The target is a DUF4160 domain-containing protein from Cyanophyceae.

Target sequence: MPTVFNDNGFRGMVYPNDHDPVHVHAYKRGSQAKINAKTLELIAVMGEYSKKDLKKAKQLTAKYQAVIFEKWEELYG

Starting antibody Fv, with VH and VL each numbered sequentially: VH: QVQLVQSGSELKKPGASVKVSCKASEYLETIPRMNWVKQAPGQGFEWMGWIPVKDGEATYAQGFTGRFVFSLDTSVSTAYLQISSLKAEDTATYYCANVKYGAFLYWGQGTTVTVSS VL: DVVMTQTPPSLPVNPGEPASISCRSSQSLLLDDDTNYLHWYLQKPGQSPQLLIYKASNRASGVPDRFSGSGSGTDFTLKISWVEAEDVGVYFCSQSLHTPPTFGGGTKLEIK

Backbone model:
């Protein structure tokens, strides 16, 4: 599975067979946030994700936006 | 192999508008995103943003969120850069480009826009 | 934004001599899949840029093997094992890990 970032204790991943919109899964300590890569809006949380961690995950999603889109396009054409 | 052919260079006065075209040798639908890159005279390159072909909703780099508009016409396999209210600082060569291998692999030949009073 | 610092800004070289260009980034360009998102371009006089090296060390199609890239993290080098007259132009490094992608200031290679 393509990793798109590993930064500040967060691992960002793009999964095969996901659907629009383009999004990233940001993992920290067994929890994950699913974040829209274009709008940076939260789509879903699994587990516990503090407000502070969510803010950082959105910042990282913005920071790595180009790589996220590149990896998504490699998976989906 | 993608070939990108841009419209010809232009001389403009401040306050005018310009629309640069970038025609792709393949259908635009096979290109995920078109990027635009600015090179001021004697300077390096500055990424301006991209426009995804699927939804046509451009992303602009900071500094290019005002007077700059990316658009597409898939019927003629062409992407466009429009610059309104031209300023002297807009004098530059503008490139369309496609990413492969994480890098800009395919570049248009460039369109030089000169803004002078 | 990630700052890309190239040295030297100008590089006069005799034909047949080696050349070396340094690129340093303000943040690491290494992803944990061991890929460095650092690229090298050559802009020959009057032309658009052409990709030479992608992801630190991979030569683009058609690029002679006298060009090589090395480095990791924040420090990268482009080497030309022997310079030919056709190598004249401005060399740029660029990073694509962090948004926005950014470019170095360029190194002008000239024949002495």
């Amino acid at each position: 599975m393509p990793t798109v970032f590993n930064d500040n204790g967060f691992r960002g991943m793009v999964y095969p067979n996901d659907h629009d919109p383009v999004h990233v899964h940001a993992y920290k300590r067994g929890s994950q946030a699913k974040i829209n890569a274009k709008t940076l809006e939260l789509i879903a949380v699994m587990g516990e994700y503090s407000k502070k961690d969510l803010k950082k995950a959105k910042q990282l999603t913005a920071k790595y936006q180009a790589v996220i889109f590149e990896k998504w396009e490699e998976l989906y054409g | 192999q993608v070939q990108l052919v841009q419209s010809g260079s232009e001389l403009k006065k401040p306050g005018a508008s310009v629309k640069v075209s970038c025609k792709a040798s393949e259908y635009l639908e096979t290109i995920p995103r078109m990027n635009w890159v600015k090179q001021a005279p004697g300077q390096g390159f500055e990424w301006m943003g991209w426009i995804p072909v699927k939804d046509g909703e451009a992303t602009y780099a900071q500094g290019f969120t005002g007077r700059f508009v990316f658009s597409l016409d898939t019927s003629v396999s062409t992407a466009y850069l429009q610059i309104s209210s031209l300023k002297a600082e807009d004098t530059a060569t503008y490139y369309c480009a496609n990413v492969k291998y994480g890098a800009f692999l395919y570049w248009g030949q460039g369109t030089t826009v000169t803004v002078s009073s | 934004d990630v700052v890309m610092t190239q040295t030297p800004p100008s590089l006069p070289v005799n034909p047949g001599e080696p050349a070396s260009i340094s690129c340093r980034s303000s943040q690491s360009l290494l992803l944990d899949d061991d890929t460095n998102y650092l690229h090298w371009y050559l802009q020959k006089p009057g032309q658009s840029p052409q990709l030479l090296i992608y992801k630190a060390s991979n030569r683009a199609s058609g690029v002679p093997d006298r060009f090589s890239g090395s480095g990791s993290g924040t420090d990268f080098t482009l080497k030309i094992s022997w310079v030919e007259a056709e190598d004249v132009g401005v060399y740029f490094c660029s990073q694509s890990l962090h948004t926005p992608p950014t470019f170095g200031g360029g190194t002008k290679l000239e024949i002495k």

Nothing here is measured in a lab: the structures are predicted, and each effect is judged by a computed score for the interface.

The first candidate combines VH E57->Y with VL H98->F. In the starting design, VH E57 forms a salt bridge and a backbone hydrogen bond with target K38, a loop residue, while VL H98 rests against K63 and Y64 on a target helix. The pair is predicted to stabilize the complex and becomes the reference, the design on which further swaps are made and judged. VH Y57 trades the polar bonds for packing against target K38, and VL F98 keeps the histidine's partners. A less polar ring may better suit the tyrosine and the lysine's hydrocarbon stem, but neither swap can be credited separately.

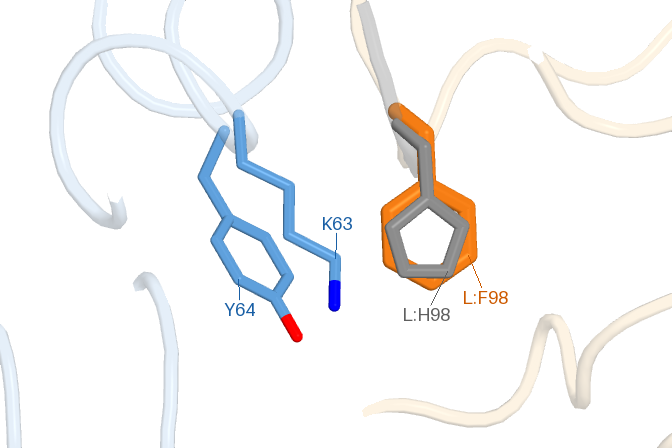
VL H98->F beside target K63 and Y64, with the old side chain in gray, the new one in orange and target residues in blue. Only one of the repeated predictions is pictured each time, with dashes for its possible hydrogen bonds; the description keeps to bonds found in a majority of the models.

Next, VH R33->Y is tried with VH D55->E. VH R33, in CDR-H1, lies against target F69 and E73 and pairs with the latter's charge, while VH D55, in CDR-H2, forms a salt bridge to target K38. This candidate ranks lower and is set aside. VH Y33 contacts target K38 and F69, VH E55 makes a backbone hydrogen bond with that lysine, and VH Y57 loses its packing there. Neither new residue forms a salt bridge, which plausibly explains the cost, though the share of each is unknown.

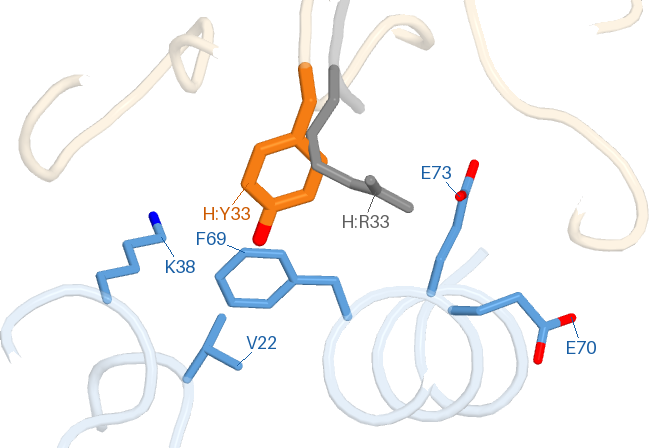
VH R33->Y among target residues that include K38, F69 and E73.

VL T99->P alters a CDR-L3 residue that meets the target's main chain. The threonine shares a backbone-to-backbone hydrogen bond with target K63, bonds to the backbone of target Q65 and A66, and leans on Q65. The swap is predicted to be strongly deleterious, so threonine stays. No reliable placement of the antibody emerges, leaving the new contacts unknown. Proline has neither an amide hydrogen nor a hydroxyl and restricts the loop's shape, so it probably dismantles this hydrogen-bond network.

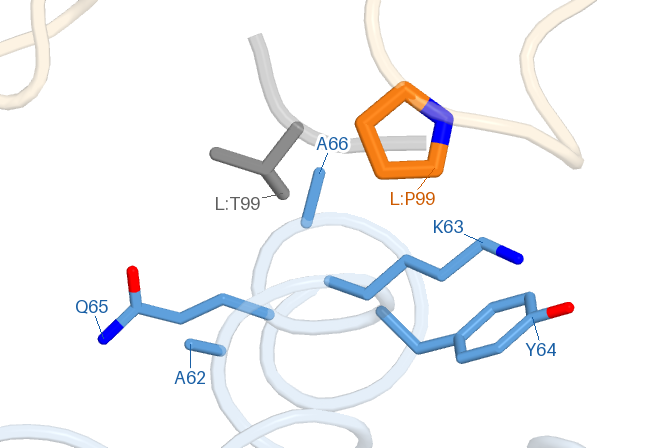
VL T99->P with the target stretch from A62 to A66.

In CDR-L1, VL Y37->L replaces a tyrosine that touches target V67 and hydrogen-bonds to target K71. The change is expected to hurt and is not kept. Leucine still reaches the valine but cannot make the hydrogen bond. Its neighbors also suffer: VL D32 stops packing against target N6, and the salt bridges from VL D33 to target K71 and from VL K55 to target E70 disappear. The large ring may help position this part of VL, a role that could matter more than any single bond.

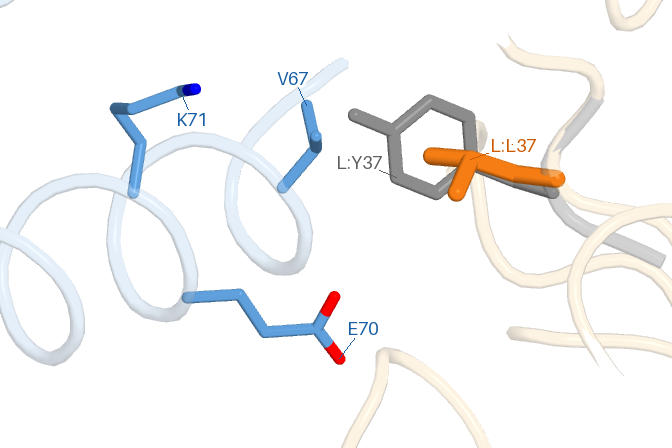
VL Y37->L facing target V67, E70 and K71.

Adjacent CDR-L3 residues change together in VL L97->F and VL F98->H. The leucine sits against target Y64 and V67, and the phenylalanine against target K63 and Y64. By the score, the result is inferior, and the reference stands. VL F97 retains the leucine's partners, but VL H98 now packs only against target Y64. Packing is also lost between VL D32 and target N6, and between VL Y37 and target V67. The return to histidine may weaken the fit, or the added ring may disturb CDR-L1; this pair cannot distinguish the two.

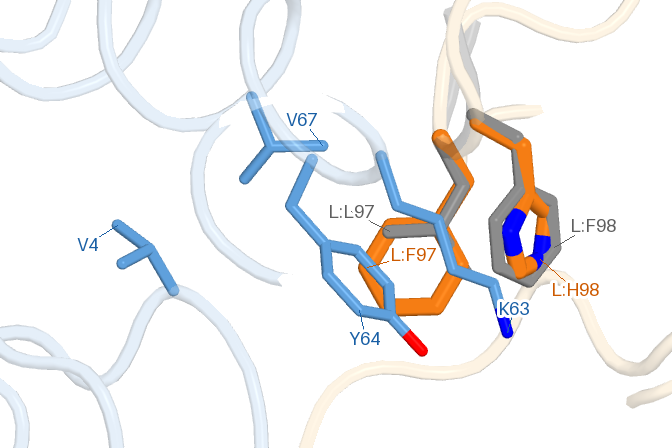
VL L97->F and VL F98->H with target V4, K63, Y64 and V67.

VL D32->G removes a CDR-L1 side chain that contacts target T3 and N6 and hydrogen-bonds to the asparagine. The swap is predicted to be neutral, and the reference keeps its aspartate. Glycine makes no lasting contact with the target, so those interactions seem to contribute little. An exposed hydrogen bond often brings little net gain, because water can satisfy the same groups.

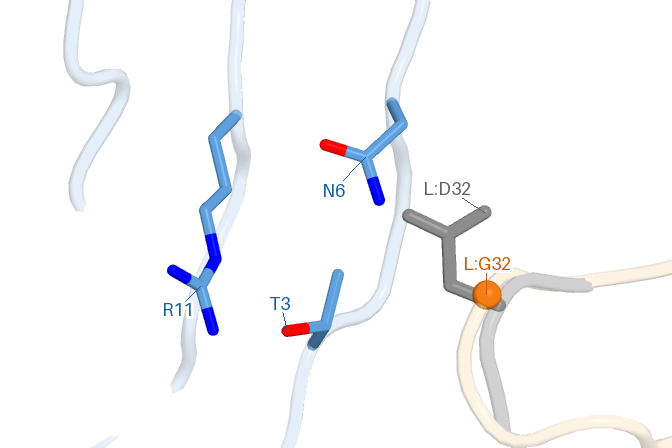
VL D32->G near target T3, N6 and R11.

In CDR-L2, VL K55->R exchanges one basic residue for another where the lysine forms salt bridges with target E70 and E74. The candidate ranks about level with the reference and is not adopted. Arginine pairs with the same glutamates, suggesting that either form of positive charge serves equally well beside this acidic part of the helix.

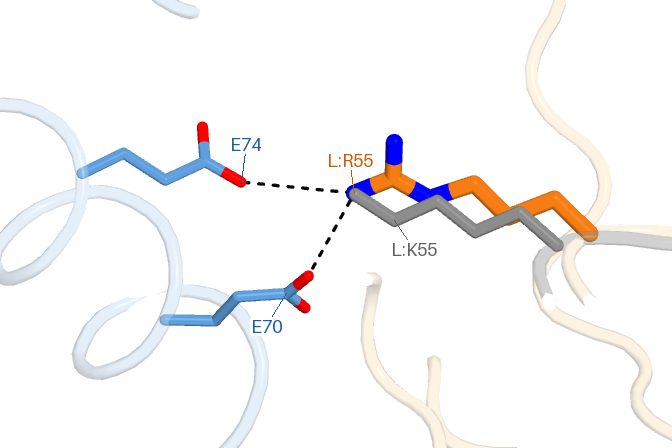
VL K55->R opposite target E70 and E74.

VL S96->G trims a CDR-L3 serine that only grazes target A66 and V67. This is expected neither to help nor to hurt, and serine remains. Glycine still brushes the alanine, while VL D32 loses its packing against target N6. The serine side chain apparently supplies little, and extra backbone freedom brings no evident advantage.

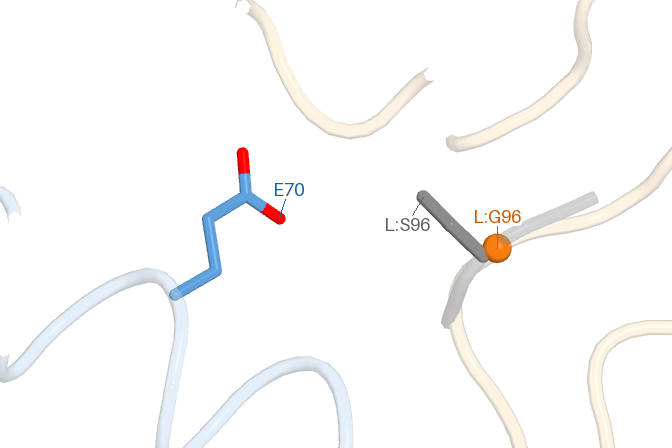
VL S96->G shown with target E70.

VH Y57->D puts an acid in place of the CDR-H2 ring that lies against target K38. The predicted effect is neutral, so tyrosine is retained. VH D57 packs against the lysine and adds a salt bridge and a backbone hydrogen bond, but VH D55 loses its own bridge to it. The charge pairing thus seems to move from one acid to another. Tolerance of an acid here also hints that the first candidate's gain owes more to VL F98, although that swap is not isolated.

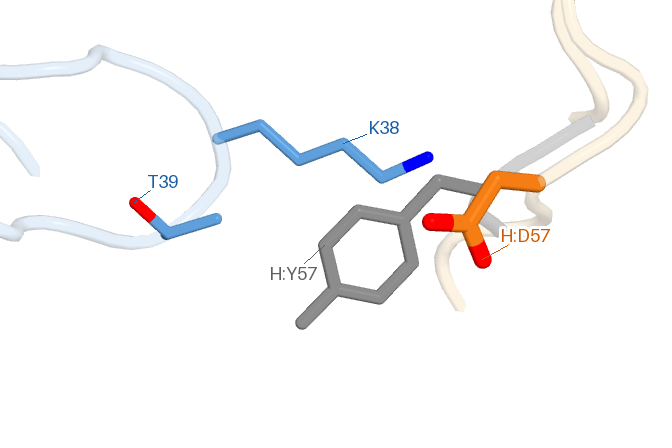
VH Y57->D next to target K38 and T39.

VL L97->Y revisits the leucine that contacts target Y64 and V67, this time leaving VL F98 in place. The candidate is superior by the score and becomes the reference. Tyrosine preserves the packing and adds a hydrogen bond to the backbone of target V4, in a strand. The gain comes despite the loss of VL D32 packing against target N6, the VL Y37 hydrogen bond to target K71 and the VL K55 salt bridge to target E70. A ring that covers the helix while its hydroxyl reaches the strand is probably worth more than those polar contacts.

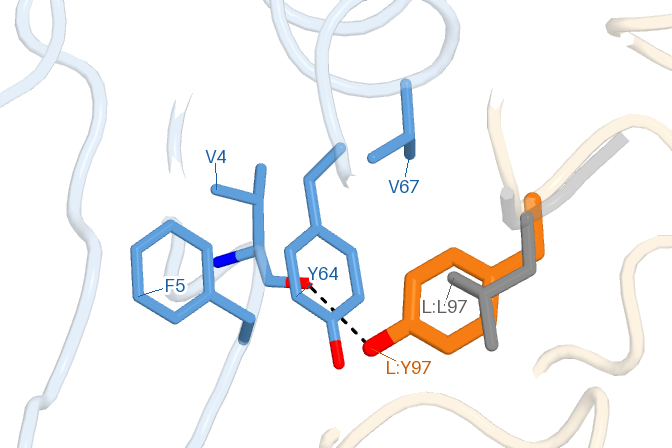
VL L97->Y amid target V4, F5, Y64 and V67.

Another candidate joins VH P32->A to VL L31->F. The proline, in CDR-H1, rests on target E73, and the leucine, in CDR-L1, only skims target V67 and K71 in the current reference. Together the swaps are predicted to destabilize the complex severely, and both are dropped. VH A32 still touches target E73, and VL F31 lies against target T3 and V4, so the contacts do not explain the fall. Lost loop rigidity or crowding by the larger ring are possibilities, but neither swap can be singled out.

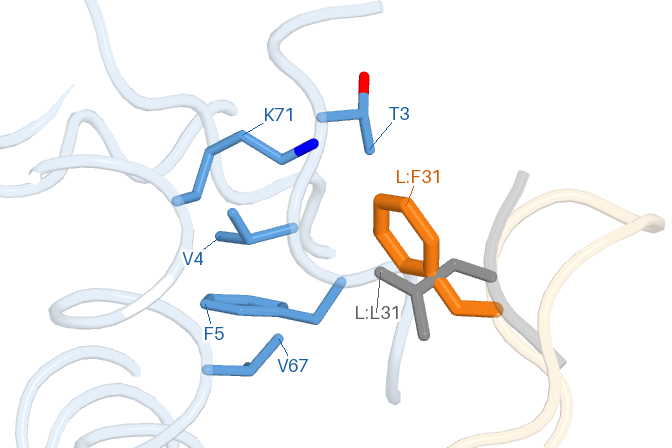
VL L31->F with target T3, V4, F5, V67 and K71.

VL F98->E places a negative charge where the phenyl ring meets target K63 and Y64. It ranks far lower, leaving the reference unchanged. Glutamate contacts the lysine and forms a salt bridge with it, but no longer covers the tyrosine. Elsewhere, VL L31 gains packing against target V4 and V67, and VH K54 gains a backbone hydrogen bond with target K38. Meanwhile VH P32 and W50 lose packing against target E73 and A66, respectively, and VH D55 loses its salt bridge. The antibody appears to shift, and a new charge pair seems a poor substitute for aromatic packing.

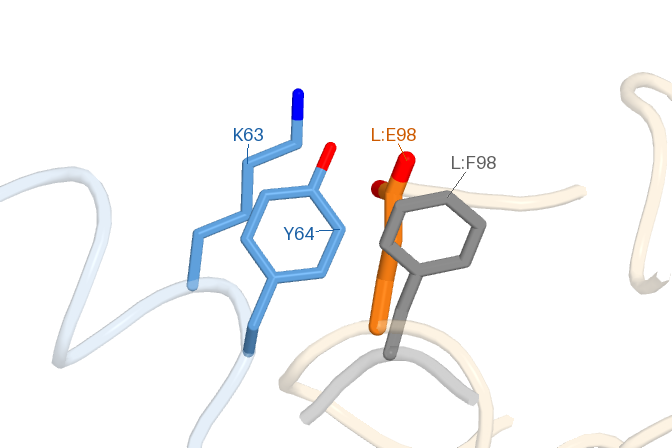
VL F98->E alongside target K63 and Y64.

In CDR-H2, VH P52->F changes a proline that has no consistent contact with the target. The swap is predicted to be beneficial and is carried into the reference. Phenylalanine reaches target K38 and F69, while VH R33 gives up its packing against F69 and VL L31 gains contact with target V4. The ring probably fills unused space between the target's loop and helix, burying nonpolar surface that proline cannot reach.

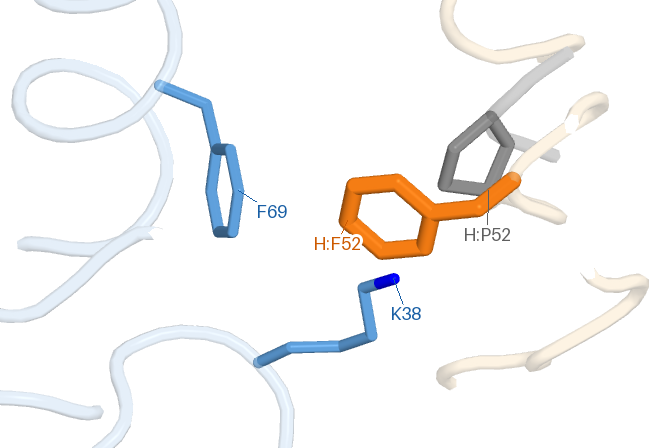
VH P52->F with target K38 and F69.

VH R33->N shortens and neutralizes the arginine, whose contact in this reference is a salt bridge with target E73. The change is expected to hurt, so arginine stays. Asparagine makes no stable contact with the target, and VH W50 loses its packing against target A66, although VL Y37 picks up target E70. Taken with the earlier candidate containing VH Y33, this single swap suggests that the position needs a long, positively charged side chain.

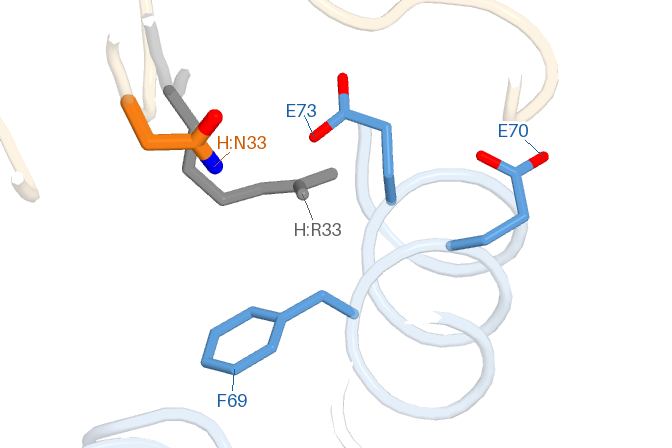
VH R33->N near target F69, E70 and E73.

VL D33->Y replaces the CDR-L1 aspartate that forms a salt bridge with target K71. The candidate is neither superior nor inferior by the score, and the reference holds. Tyrosine finds no steady partner on the target, and VL D32 loses its hydrogen bond to target N6. This salt bridge appears dispensable, unlike that of VH R33, so similar bonds can have quite different value depending on where they sit.

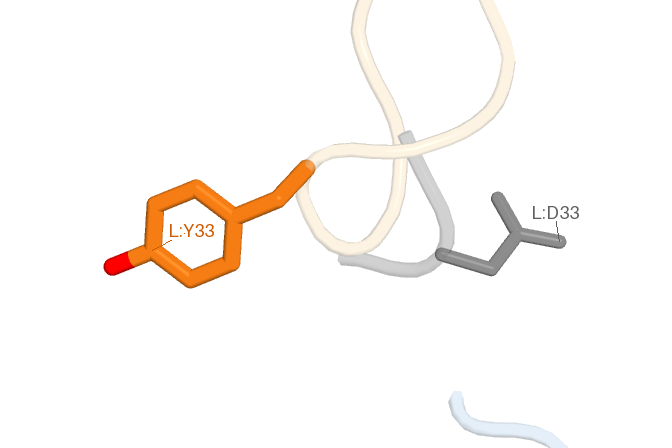
VL D33->Y, with the old binder laid onto the new pose and no target residue close enough to draw.

VL F98->G strips away the ring that lies against target K63 and Y64. The swap is predicted to destabilize the complex and is discarded. Glycine makes only glancing contact with target K63 and A66. Lost nonpolar packing is the likely cause, in keeping with the glutamate and histidine candidates, and a more flexible loop may add to the cost.

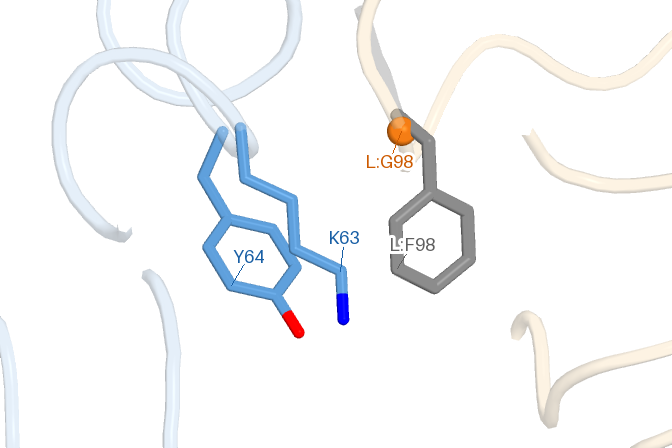
VL F98->G beside target K63 and Y64.

The best design overall carries VH P52->F, VH E57->Y, VL L97->Y and VL H98->F. It ranks far higher than the starting antibody, and its interface is predicted with confidence.

Final sequence: VH: QVQLVQSGSELKKPGASVKVSCKASEYLETIPRMNWVKQAPGQGFEWMGWIFVKDGYATYAQGFTGRFVFSLDTSVSTAYLQISSLKAEDTATYYCANVKYGAFLYWGQGTTVTVSS VL: DVVMTQTPPSLPVNPGEPASISCRSSQSLLLDDDTNYLHWYLQKPGQSPQLLIYKASNRASGVPDRFSGSGSGTDFTLKISWVEAEDVGVYFCSQSYFTPPTFGGGTKLEIK

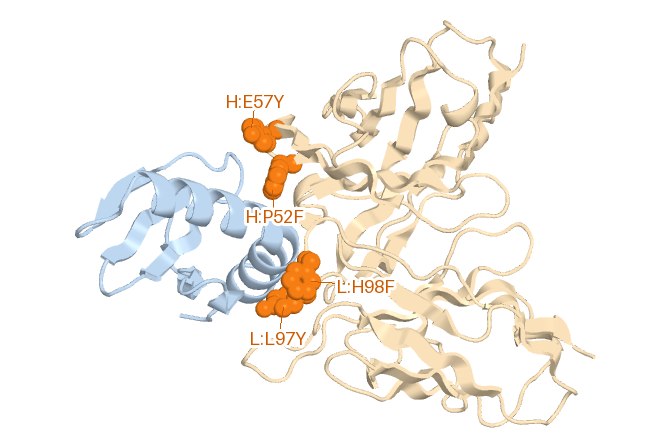
The whole final complex, with the target in pale blue, the binder in pale orange and the side chains that differ from the start as orange spheres.

Against this target, the predictions favor a CDR-L3 that grips the helical surface from target K63 to V67. That means a tyrosine at VL 97 that also reaches the backbone of target V4, a nonpolar ring at VL 98 over target K63 and Y64, and a threonine at VL 99 bonded to the target's main chain, with VL Y37 in support. On VH, they favor an aromatic side chain at position 52 against target K38 and F69, and an arginine at position 33 paired with target E73.

There is more latitude at VH 57 and at VL 32, 33, 55 and 96, where the single swaps tried are predicted to be neutral. The changes to avoid most are proline at VL 99, glutamate at VL 98 and the combination of VH A32 with VL F31. Giving up the ring at VL 37 or VL 98, or the positive charge at VH 33, is also predicted to weaken binding.